# Designing a minibinder for a hemerythrin-like protein

The target is a hemerythrin-like domain-containing protein from Rhodospirillales.

Target sequence: MSAYEWTPDLSVGDAEIDHDHRELFRLFHLLEGGDPSEDLLGDIIGRLESYARTHFDREEALLRQYGYPDFDEHVKGHRLFIEWLDAVRNTYARSVETPFEIGATVNQFLGEWLVHHVQHEDLRYRDFIAAHKGGDE

Starting binder sequence: MSEREKFYKRINLMKKIATEQARKDPDKMNLYMIFYRLLLLLAEVEDDAEETAEKVFDRMAEASELKEYILERKDETMKLFREYKAEALAQ

Structure prediction before any mutation:
């Protein structure tokens, strides 16, 4: 239905990470559902940032455990995303006349980021981890 | 259409163009995140003059824990800004 919906094809083979991805998509859909008020938008962005930090910590621990070669670049993506969300929150608080423009930007970019994060970065580490599980033993 | 409305139309067109290009080149997602953050900050000051974009970029990088990483991508980000702004103005 939505272009930004979690499906089983997006599974990385880790139940906690898959749950995190589903929750991120669910929070995104709260922004999709209509024309959010200023308070609701700010609240949802804050929840996205808090949950993303917890999820990124979990992912980074996993990737560090297996010595994922692209760990540093993956972490930079996580840091850029958090800083971007913080910038959105600060700009939204100061720019009342553009709530819809800010909301539309969050909606569109978050969707693209989530798809990229799960499809291109997280599935790549899934393949790496699967190939190296026997080697780690 | 007011100057303010024209400004936000340009910002939204540049965002749309960048989103389409990010989809085609996912390995550059970090570059597009930096570009989106630049657009967001330009929307805040309501000014997309190139001199303003360069100043805003430098302030963005200075405020980041990833300052060097962002600065290393300044030339490419500003190239995207010039190209996508020109494309948006042509529409």
């Amino acid at each position: 239905m939505s272009a930004y919906e979690w499906t089983p094809d997006l599974s990385v083979g880790d139940a906690e990470i898959d749950h995190d991805h589903r929750e991120l998509f669910r929070l995104f859909h709260l922004l999709e559902g209509g024309d959010p008020s200023e308070d609701l938008l700010g609240d949802i962005i804050g929840r996205l940032e808090s949950y993303a930090r917890t999820h990124f910590d979990r992912e980074e621990a996993l990737l560090r455990q297996y010595g994922y070669p692209d760990f540093d670049e993956h972490v930079k993506g996580h840091r850029l995303f958090i800083e971007w969300l913080d910038a959105v929150r600060n700009t939204y608080a100061r720019s009342v006349e553009t709530p819809f423009e800010i909301g539309a930007t969050v909606n569109q970019f978050l969707g693209e980021w989530l798809v990229h994060h799960v499809q291109h970065e997280d599935l790549r580490y899934r393949d790496f981890i699967a190939a190296h599980k026997g080697g780690d033993e | 259409m007011s100057e303010r409305e024209k400004f936000y139309k340009r910002i939204n067109l540049m965002k749309k163009i960048a989103t389409e290009q990010a989809r085609k080149d996912p390995d550059k997602m970090n570059l597009y995140m930096i570009f989106y953050r630049l657009l967001l900050l330009l929307a805040e000051v309501e000014d997309d003059a190139e001199e303003t974009a360069e100043k805003v970029f430098d302030r963005m990088a200075e405020a980041s824990e990833l300052k060097e990483y962002i600065l290393e991508r300044k030339d490419e980000t500003m190239k995207l800004f010039r190209e996508y702004k020109a494309e948006a103005l042509a529409q």

Every structure here is a computer model, and every binding outcome is predicted rather than measured.

## R4->K/R23->N/Y69->S

In the binder's helix 1, R4 grazes target E97 and T98, and R23 forms a salt bridge with target E112. Y69, in helix 4, hydrogen-bonds to target E73 and rests against K76. Do these mutations leave predicted affinity intact?

No, it drops sharply. The binder shifts, N23 touches E112 without pairing charges, and both binder Y69 and N30 give up their bonds to E73. These combined losses probably loosen the fit.

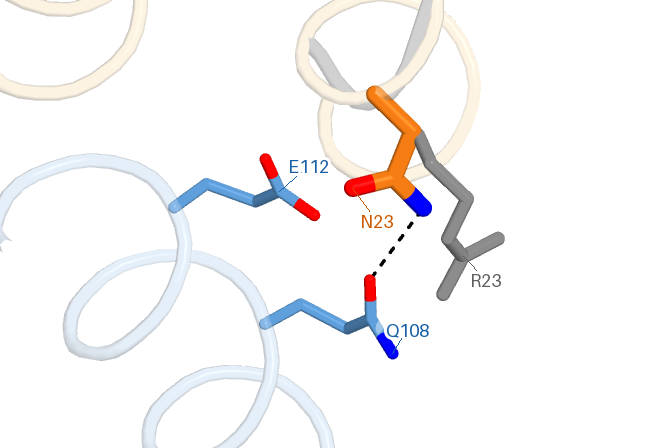
R23->N near target Q108 and E112, with the old binder overlaid on the new pose: old side chain gray, new one orange, target residues blue. In every panel, a dashed line is a polar contact in that particular model; some don't hold up in repeat predictions, and the text doesn't count them.

## T19->K/E44->H/Y69->D

Binder T19, in helix 1, lies against target E112. E44, in helix 2, bonds to target T91 and R94, while Y69 holds target E73. Is this trio tolerated in the model?

No, much predicted affinity is lost, and the binder's position becomes uncertain. An aspartate beside acidic E73 may be repelled, though any of the three could be responsible.

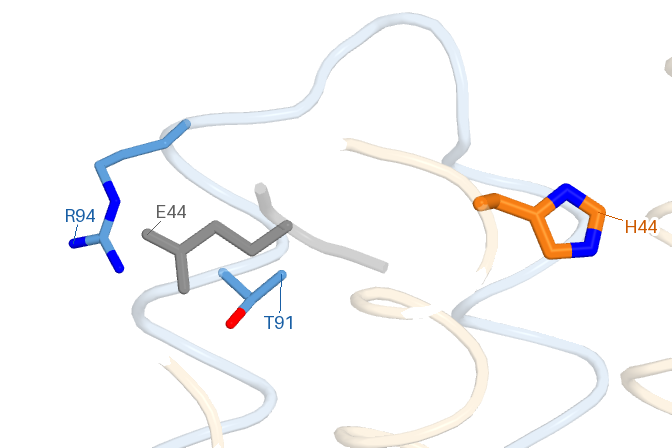
E44->H overlaid on the earlier pose, with target T91 and R94.

## Y8->N/R37->N

Binder Y8, in helix 1, only brushes target T98. R37, in helix 2, pairs with target E83 and leans on W84. Does this variant weaken or strengthen the modeled association?

It weakens it. N8 makes no steady contact, and N37 hydrogen-bonds to W84 but forfeits the salt bridge, apparently a poor exchange.

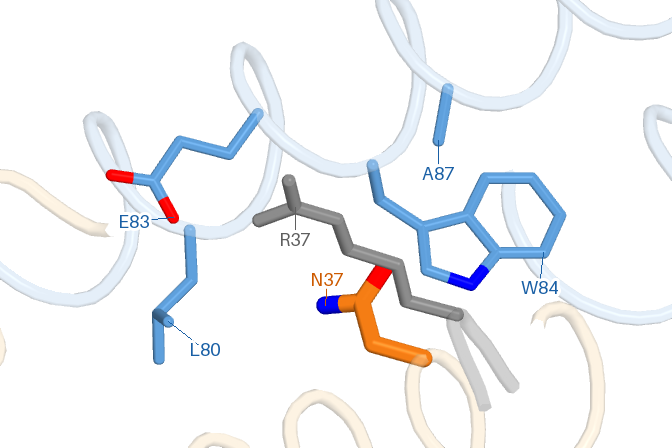
R37->N with target L80, E83, W84 and A87.

## N30->F/E65->Q

Binder N30, in helix 2, hydrogen-bonds to target E73 and touches L80. The loop residue E65 bonds through its backbone to target E83, despite their like charges. Would these mutations make predicted binding worse or better?

Far worse, with no reliable placement. Removing a repulsion sounds helpful, but phenylalanine cannot replace asparagine's hydrogen bond and may crowd the site.

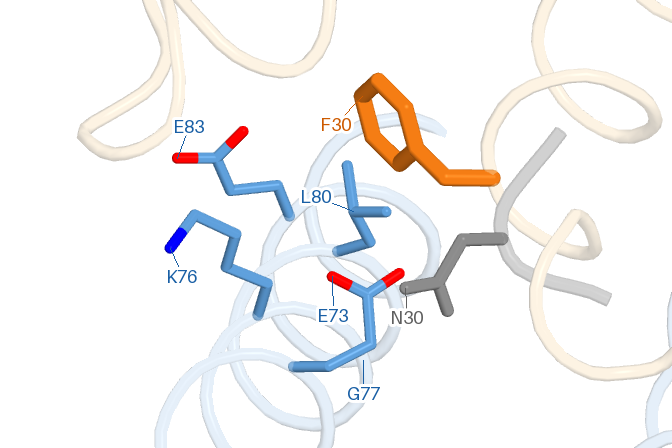
N30->F overlaid on the earlier pose, near target E73, G77 and L80.

## Y8->I/Y36->H/Y69->F

Binder Y8 sits at the fringe, Y36 in helix 2 meets target W84 and F109, and Y69 bonds to target E73. Is binding expected to be stronger or weaker without these three tyrosines?

Much weaker, and the model finds no convincing complex. F69 lacks the hydroxyl that suits E73, a possible cause that this trial cannot separate from the others.

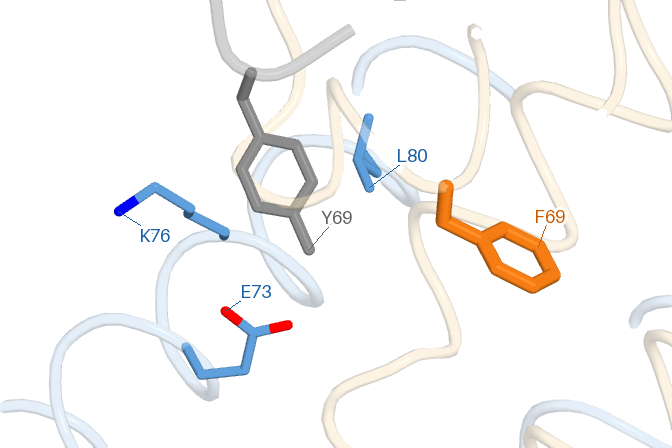
Y69->F overlaid on the earlier pose, with target E73, K76 and L80.

## S64->N/E65->Q

These neighbors in a binder loop both hydrogen-bond to target E83. True or false: this pair of mutations boosts predicted affinity.

False; it falls steeply, and the pose is doubtful. Both replacements can still form hydrogen bonds, so the contacts offer no clear explanation.

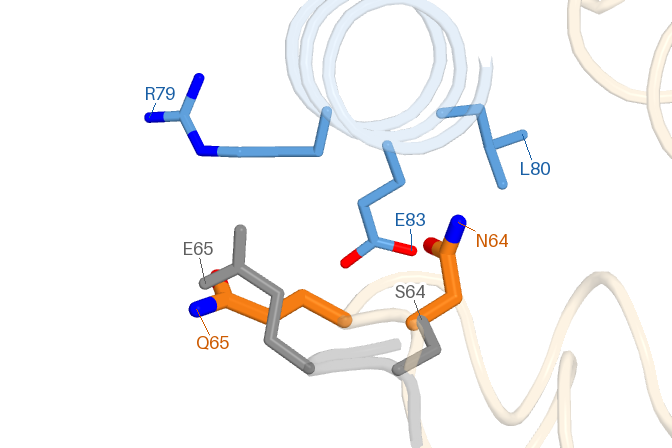
S64->N/E65->Q overlaid on the earlier pose, with target R79, L80 and E83.

## Y8->D/N30->Y

Binder Y8 skims target T98, and N30 contacts target E73 and L80. Does computed affinity survive an acid at the first position and a large ring at the second?

No, it plunges, leaving no dependable pose. As with phenylalanine, a six-membered ring may fit poorly at position 30, though neither is tested alone.

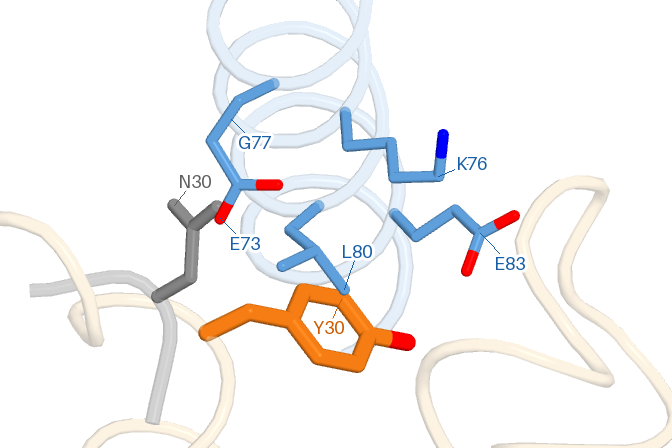
N30->Y overlaid on the earlier pose, near target E73, G77 and L80.

## D27->N/L40->E

Binder D27, in the loop before helix 2, forms a salt bridge with target R124. L40, within that helix, nestles against target A87 and V88. Does the model tolerate these mutations?

No, predicted affinity is far lower and the docking unresolved. Losing a charge pair while pushing a carboxylate onto a nonpolar patch could be doubly costly.

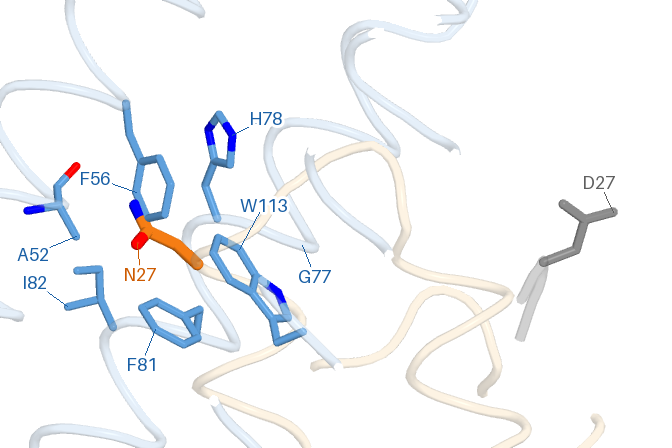
D27->N overlaid on the earlier pose, with target residues including H78, F81 and W113.

## K15->M/E44->A

Binder K15, in helix 1, touches and hydrogen-bonds to target T105. E44 bonds to target T91 and R94. Does removing both charges weaken or strengthen the predicted association?

It strengthens it, and this variant becomes the current lead. M15 still rests on T105, while A44 hardly reaches its old partners. Binder K16 and Y36 gain contacts with T105, and T19 with target F109, although three bonds to target E83 disappear. The binder seems to settle toward T105, helped by either mutation or both.

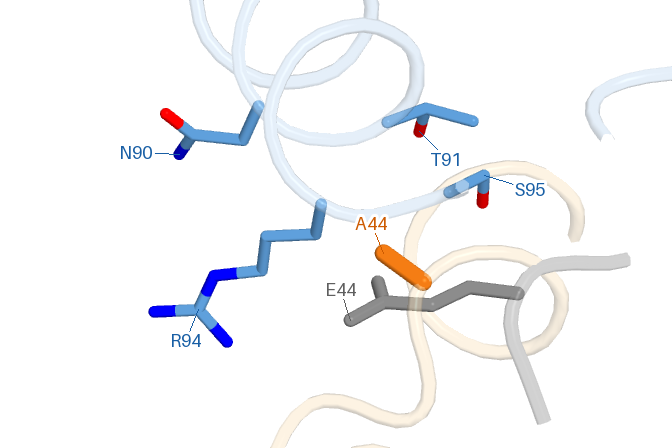
E44->A with target N90, T91, R94 and S95.

## M15->Y/Y36->V/L40->K

In the current lead, M15 touches target T105, Y36 contacts target W84, T105, V106 and F109, and L40 covers target W84, A87, V88 and T91. Would this variant be expected to bind worse or better?

Far worse, with no trustworthy pose. Valine probably leaves a gap where the ring was, and lysine, like glutamate earlier, brings charge to a largely nonpolar patch.

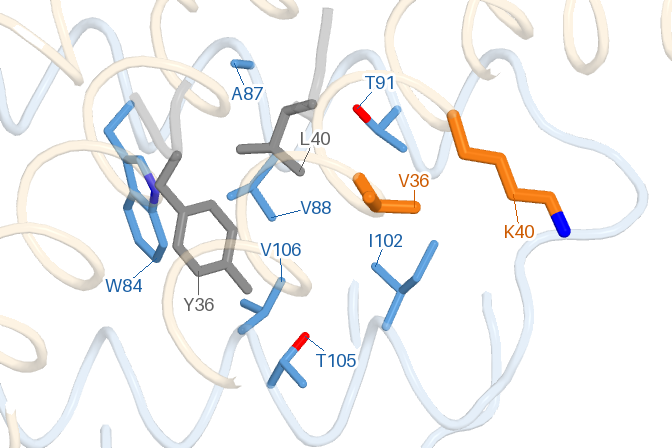
Y36->V/L40->K overlaid on the earlier pose, near target W84, A87, V88 and T105.

## R23->M/A43->G

Binder R23 lies along target E112 and pairs with its charge. A43, in helix 2, is only just in reach of target T91 and S95. Which word fits the variant's predicted binding, stronger or weaker?

Neither; it is about equal, so the current lead stays. M23 keeps touching E112, and G43 has no steady partner. Binder R37 and S64 regain bonds to target E83 as other contacts fade, which may offset the missing salt bridge.

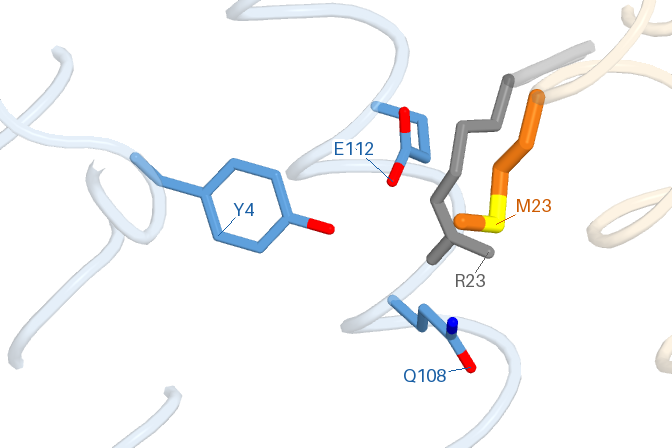
R23->M with target Y4, Q108 and E112.

## Y8->W/P26->V/M29->Q

Binder Y8 now touches target P99, and the loop residue P26 bonds through its backbone to target H116. M29, in helix 2, sits against target F109, W113 and H116. True or false: these mutations raise computed affinity.

False; it drops greatly, and no clear pose emerges. Polar glutamine probably suits that aromatic cluster poorly, and losing proline may loosen the loop.

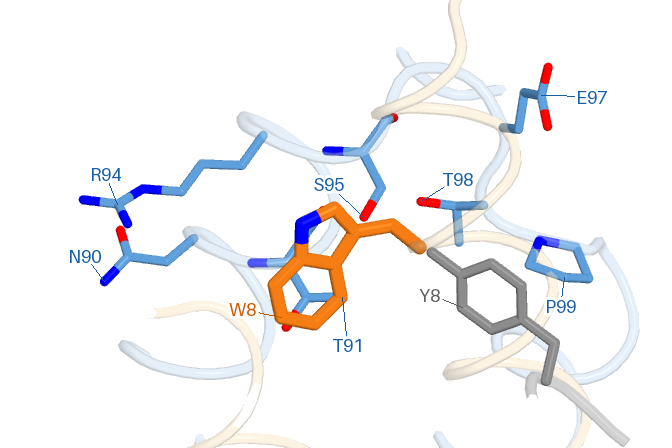
Y8->W overlaid on the earlier pose, near target E97, T98 and P99.

## A44->L/E46->M

Binder A44 grazes target T91 and R94, and E46, in the following loop, forms a salt bridge with R94. Do two hydrophobic replacements leave predicted affinity intact?

No, it falls a long way, and the placement is unreliable. Methionine cannot pair with R94, and leucine may be too bulky here.

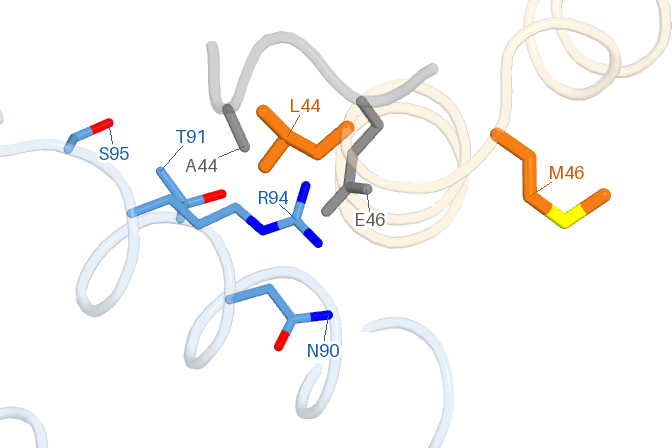
A44->L/E46->M overlaid on the earlier pose, with target N90, T91, R94 and S95.

## N30->S/Y36->R

Binder N30 now contacts only target L80, while Y36 lies against target W84 and F109 and bonds to T105 and V106. Are these mutations tolerated in the prediction?

No, expected affinity is much reduced, with the complex left uncertain. Arginine may be hard to bury among those rings, and serine offers L80 little surface.

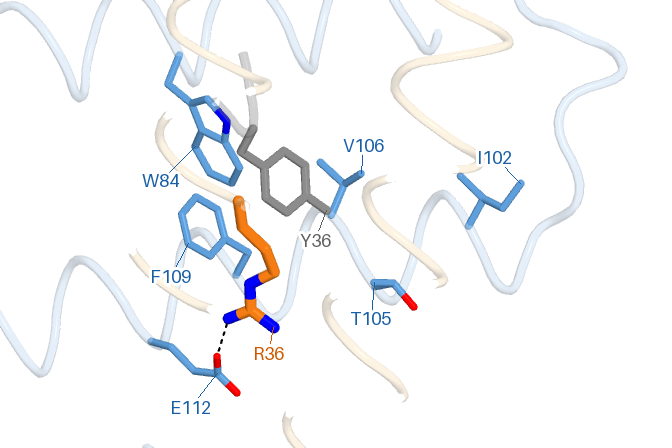
Y36->R near target W84, T105, V106 and F109.

## N30->H/Y36->H

Again, binder N30 starts beside target L80, and Y36 beside target W84, T105 and F109. Do two histidines weaken or strengthen the modeled association?

They strengthen it, and both carry forward in the current lead. H30 touches target G77 and L80 and hydrogen-bonds to E121. H36 keeps W84 and F109 but releases T105, while binder R4, Y8 and N12 engage target E101. Compact polar rings may let helix 1 seat better. Y36->H also appears in an earlier, much weaker variant, so its effect seems to depend on the accompanying residues.

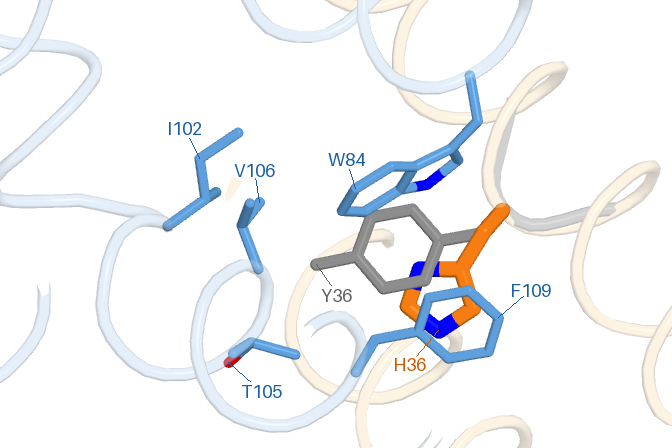
Y36->H near target W84, T105, V106 and F109.

## K16->Q/M29->F/L41->V

Binder K16, in helix 1, brushes target T105, and L41, in helix 2, brushes target A87. M29 occupies the cluster of target F109, W113 and H116. Would these mutations make predicted binding worse or better?

Better, and all three join the current lead. F29 keeps those partners and adds E112, Q16 settles onto T105, and V41 remains peripheral. Binder P26 loses its bond to H116. A ring among rings is a plausible benefit, though its share is not isolated.

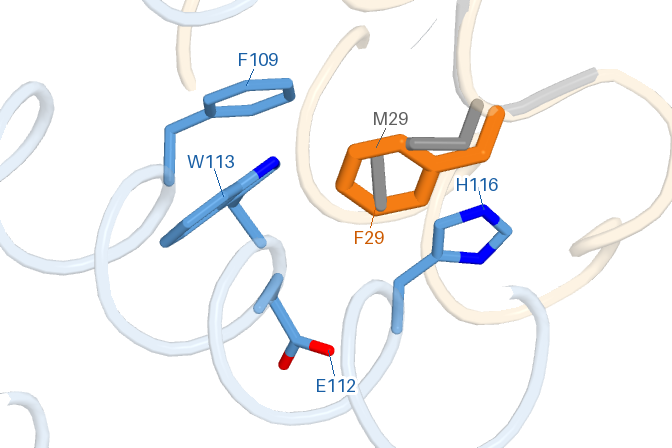
M29->F with target F109, E112, W113 and H116.

## F29->R/Y32->K

Binder F29 fills that aromatic site, and Y32, a turn along helix 2, lightly touches target F109. Is predicted binding stronger or weaker with two positive charges here?

Far weaker, and the model cannot place the binder with confidence. Although acidic E112 is nearby, shielding these charges from water probably costs too much.

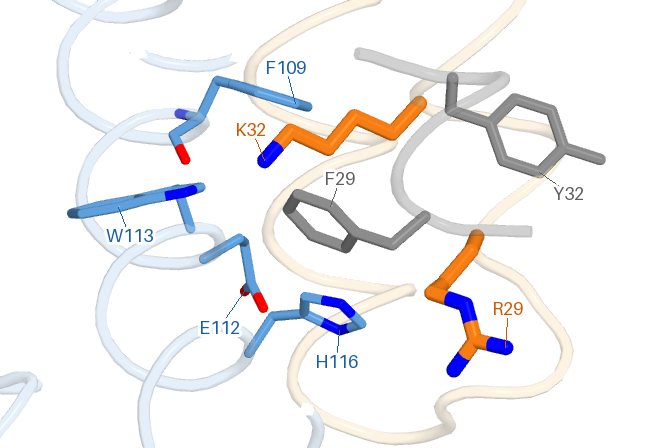
F29->R/Y32->K overlaid on the earlier pose, with target F109, E112, W113 and H116.

## Y8->F/R37->A

Binder Y8 now lies across target T98, E101 and I102. R37 rests on target E83 and W84 and bonds to E83's backbone. True or false: trimming both side chains boosts expected affinity.

False; it declines sharply. F8 retains only I102, A37 scarcely reaches W84 and A87, and binder R4 loses its bonds to T98 and E101. Both helices appear to lose their grip, despite a few new contacts elsewhere.

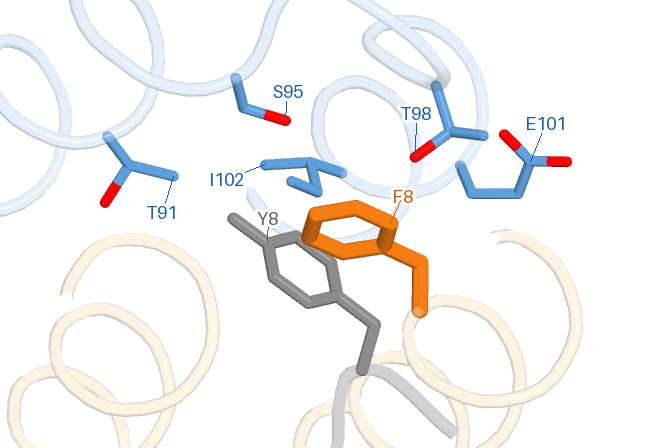
Y8->F near target T98, E101 and I102.

## What this target wants from a binder

The best design carries K15->M/K16->Q/M29->F/N30->H/Y36->H/L41->V/E44->A. It is predicted to bind far better than the start, with a confidently modeled interface.

Final binder sequence: MSEREKFYKRINLMMQIATEQARKDPDKFHLYMIFHRLLLVLAAVEDDAEETAEKVFDRMAEASELKEYILERKDETMKLFREYKAEALAQ

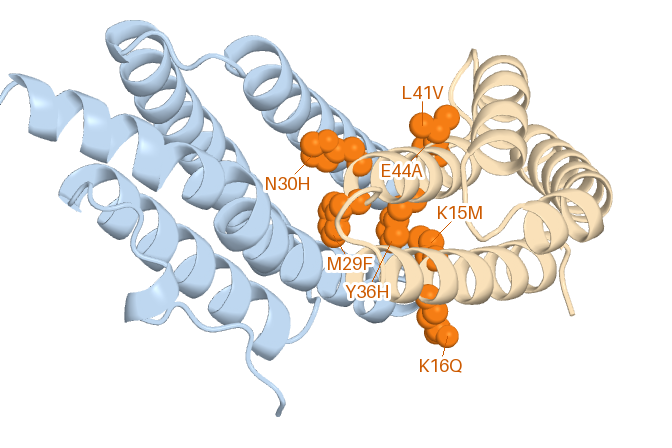
The final complex, with the target pale blue, the binder pale orange and the mutated side chains as orange spheres.

The predictions favor a largely nonpolar helix 2. Binder F29 meets target F109, W113 and H116; M33 and I34 cover target L80; and L40 sits on target W84, A87 and V88. Histidines at binder positions 30 and 36 work as a pair, R37 supplies the length to span target E83 and W84, and small alanine suits position 44.

Along helix 1, the models favor uncharged M15 and Q16 against target T105, with R4, Y8 and N12 gathered around target E101. Binder R23 pairs with target E112, although a variant with methionine there fares about equally.

The predictions argue against charge at binder positions 29, 36 and 40, six-membered rings at 30, and shortening R37. Every variant replacing binder Y8 or Y69 also scores lower. Because mutations always come in groups, these preferences remain inferences about each position.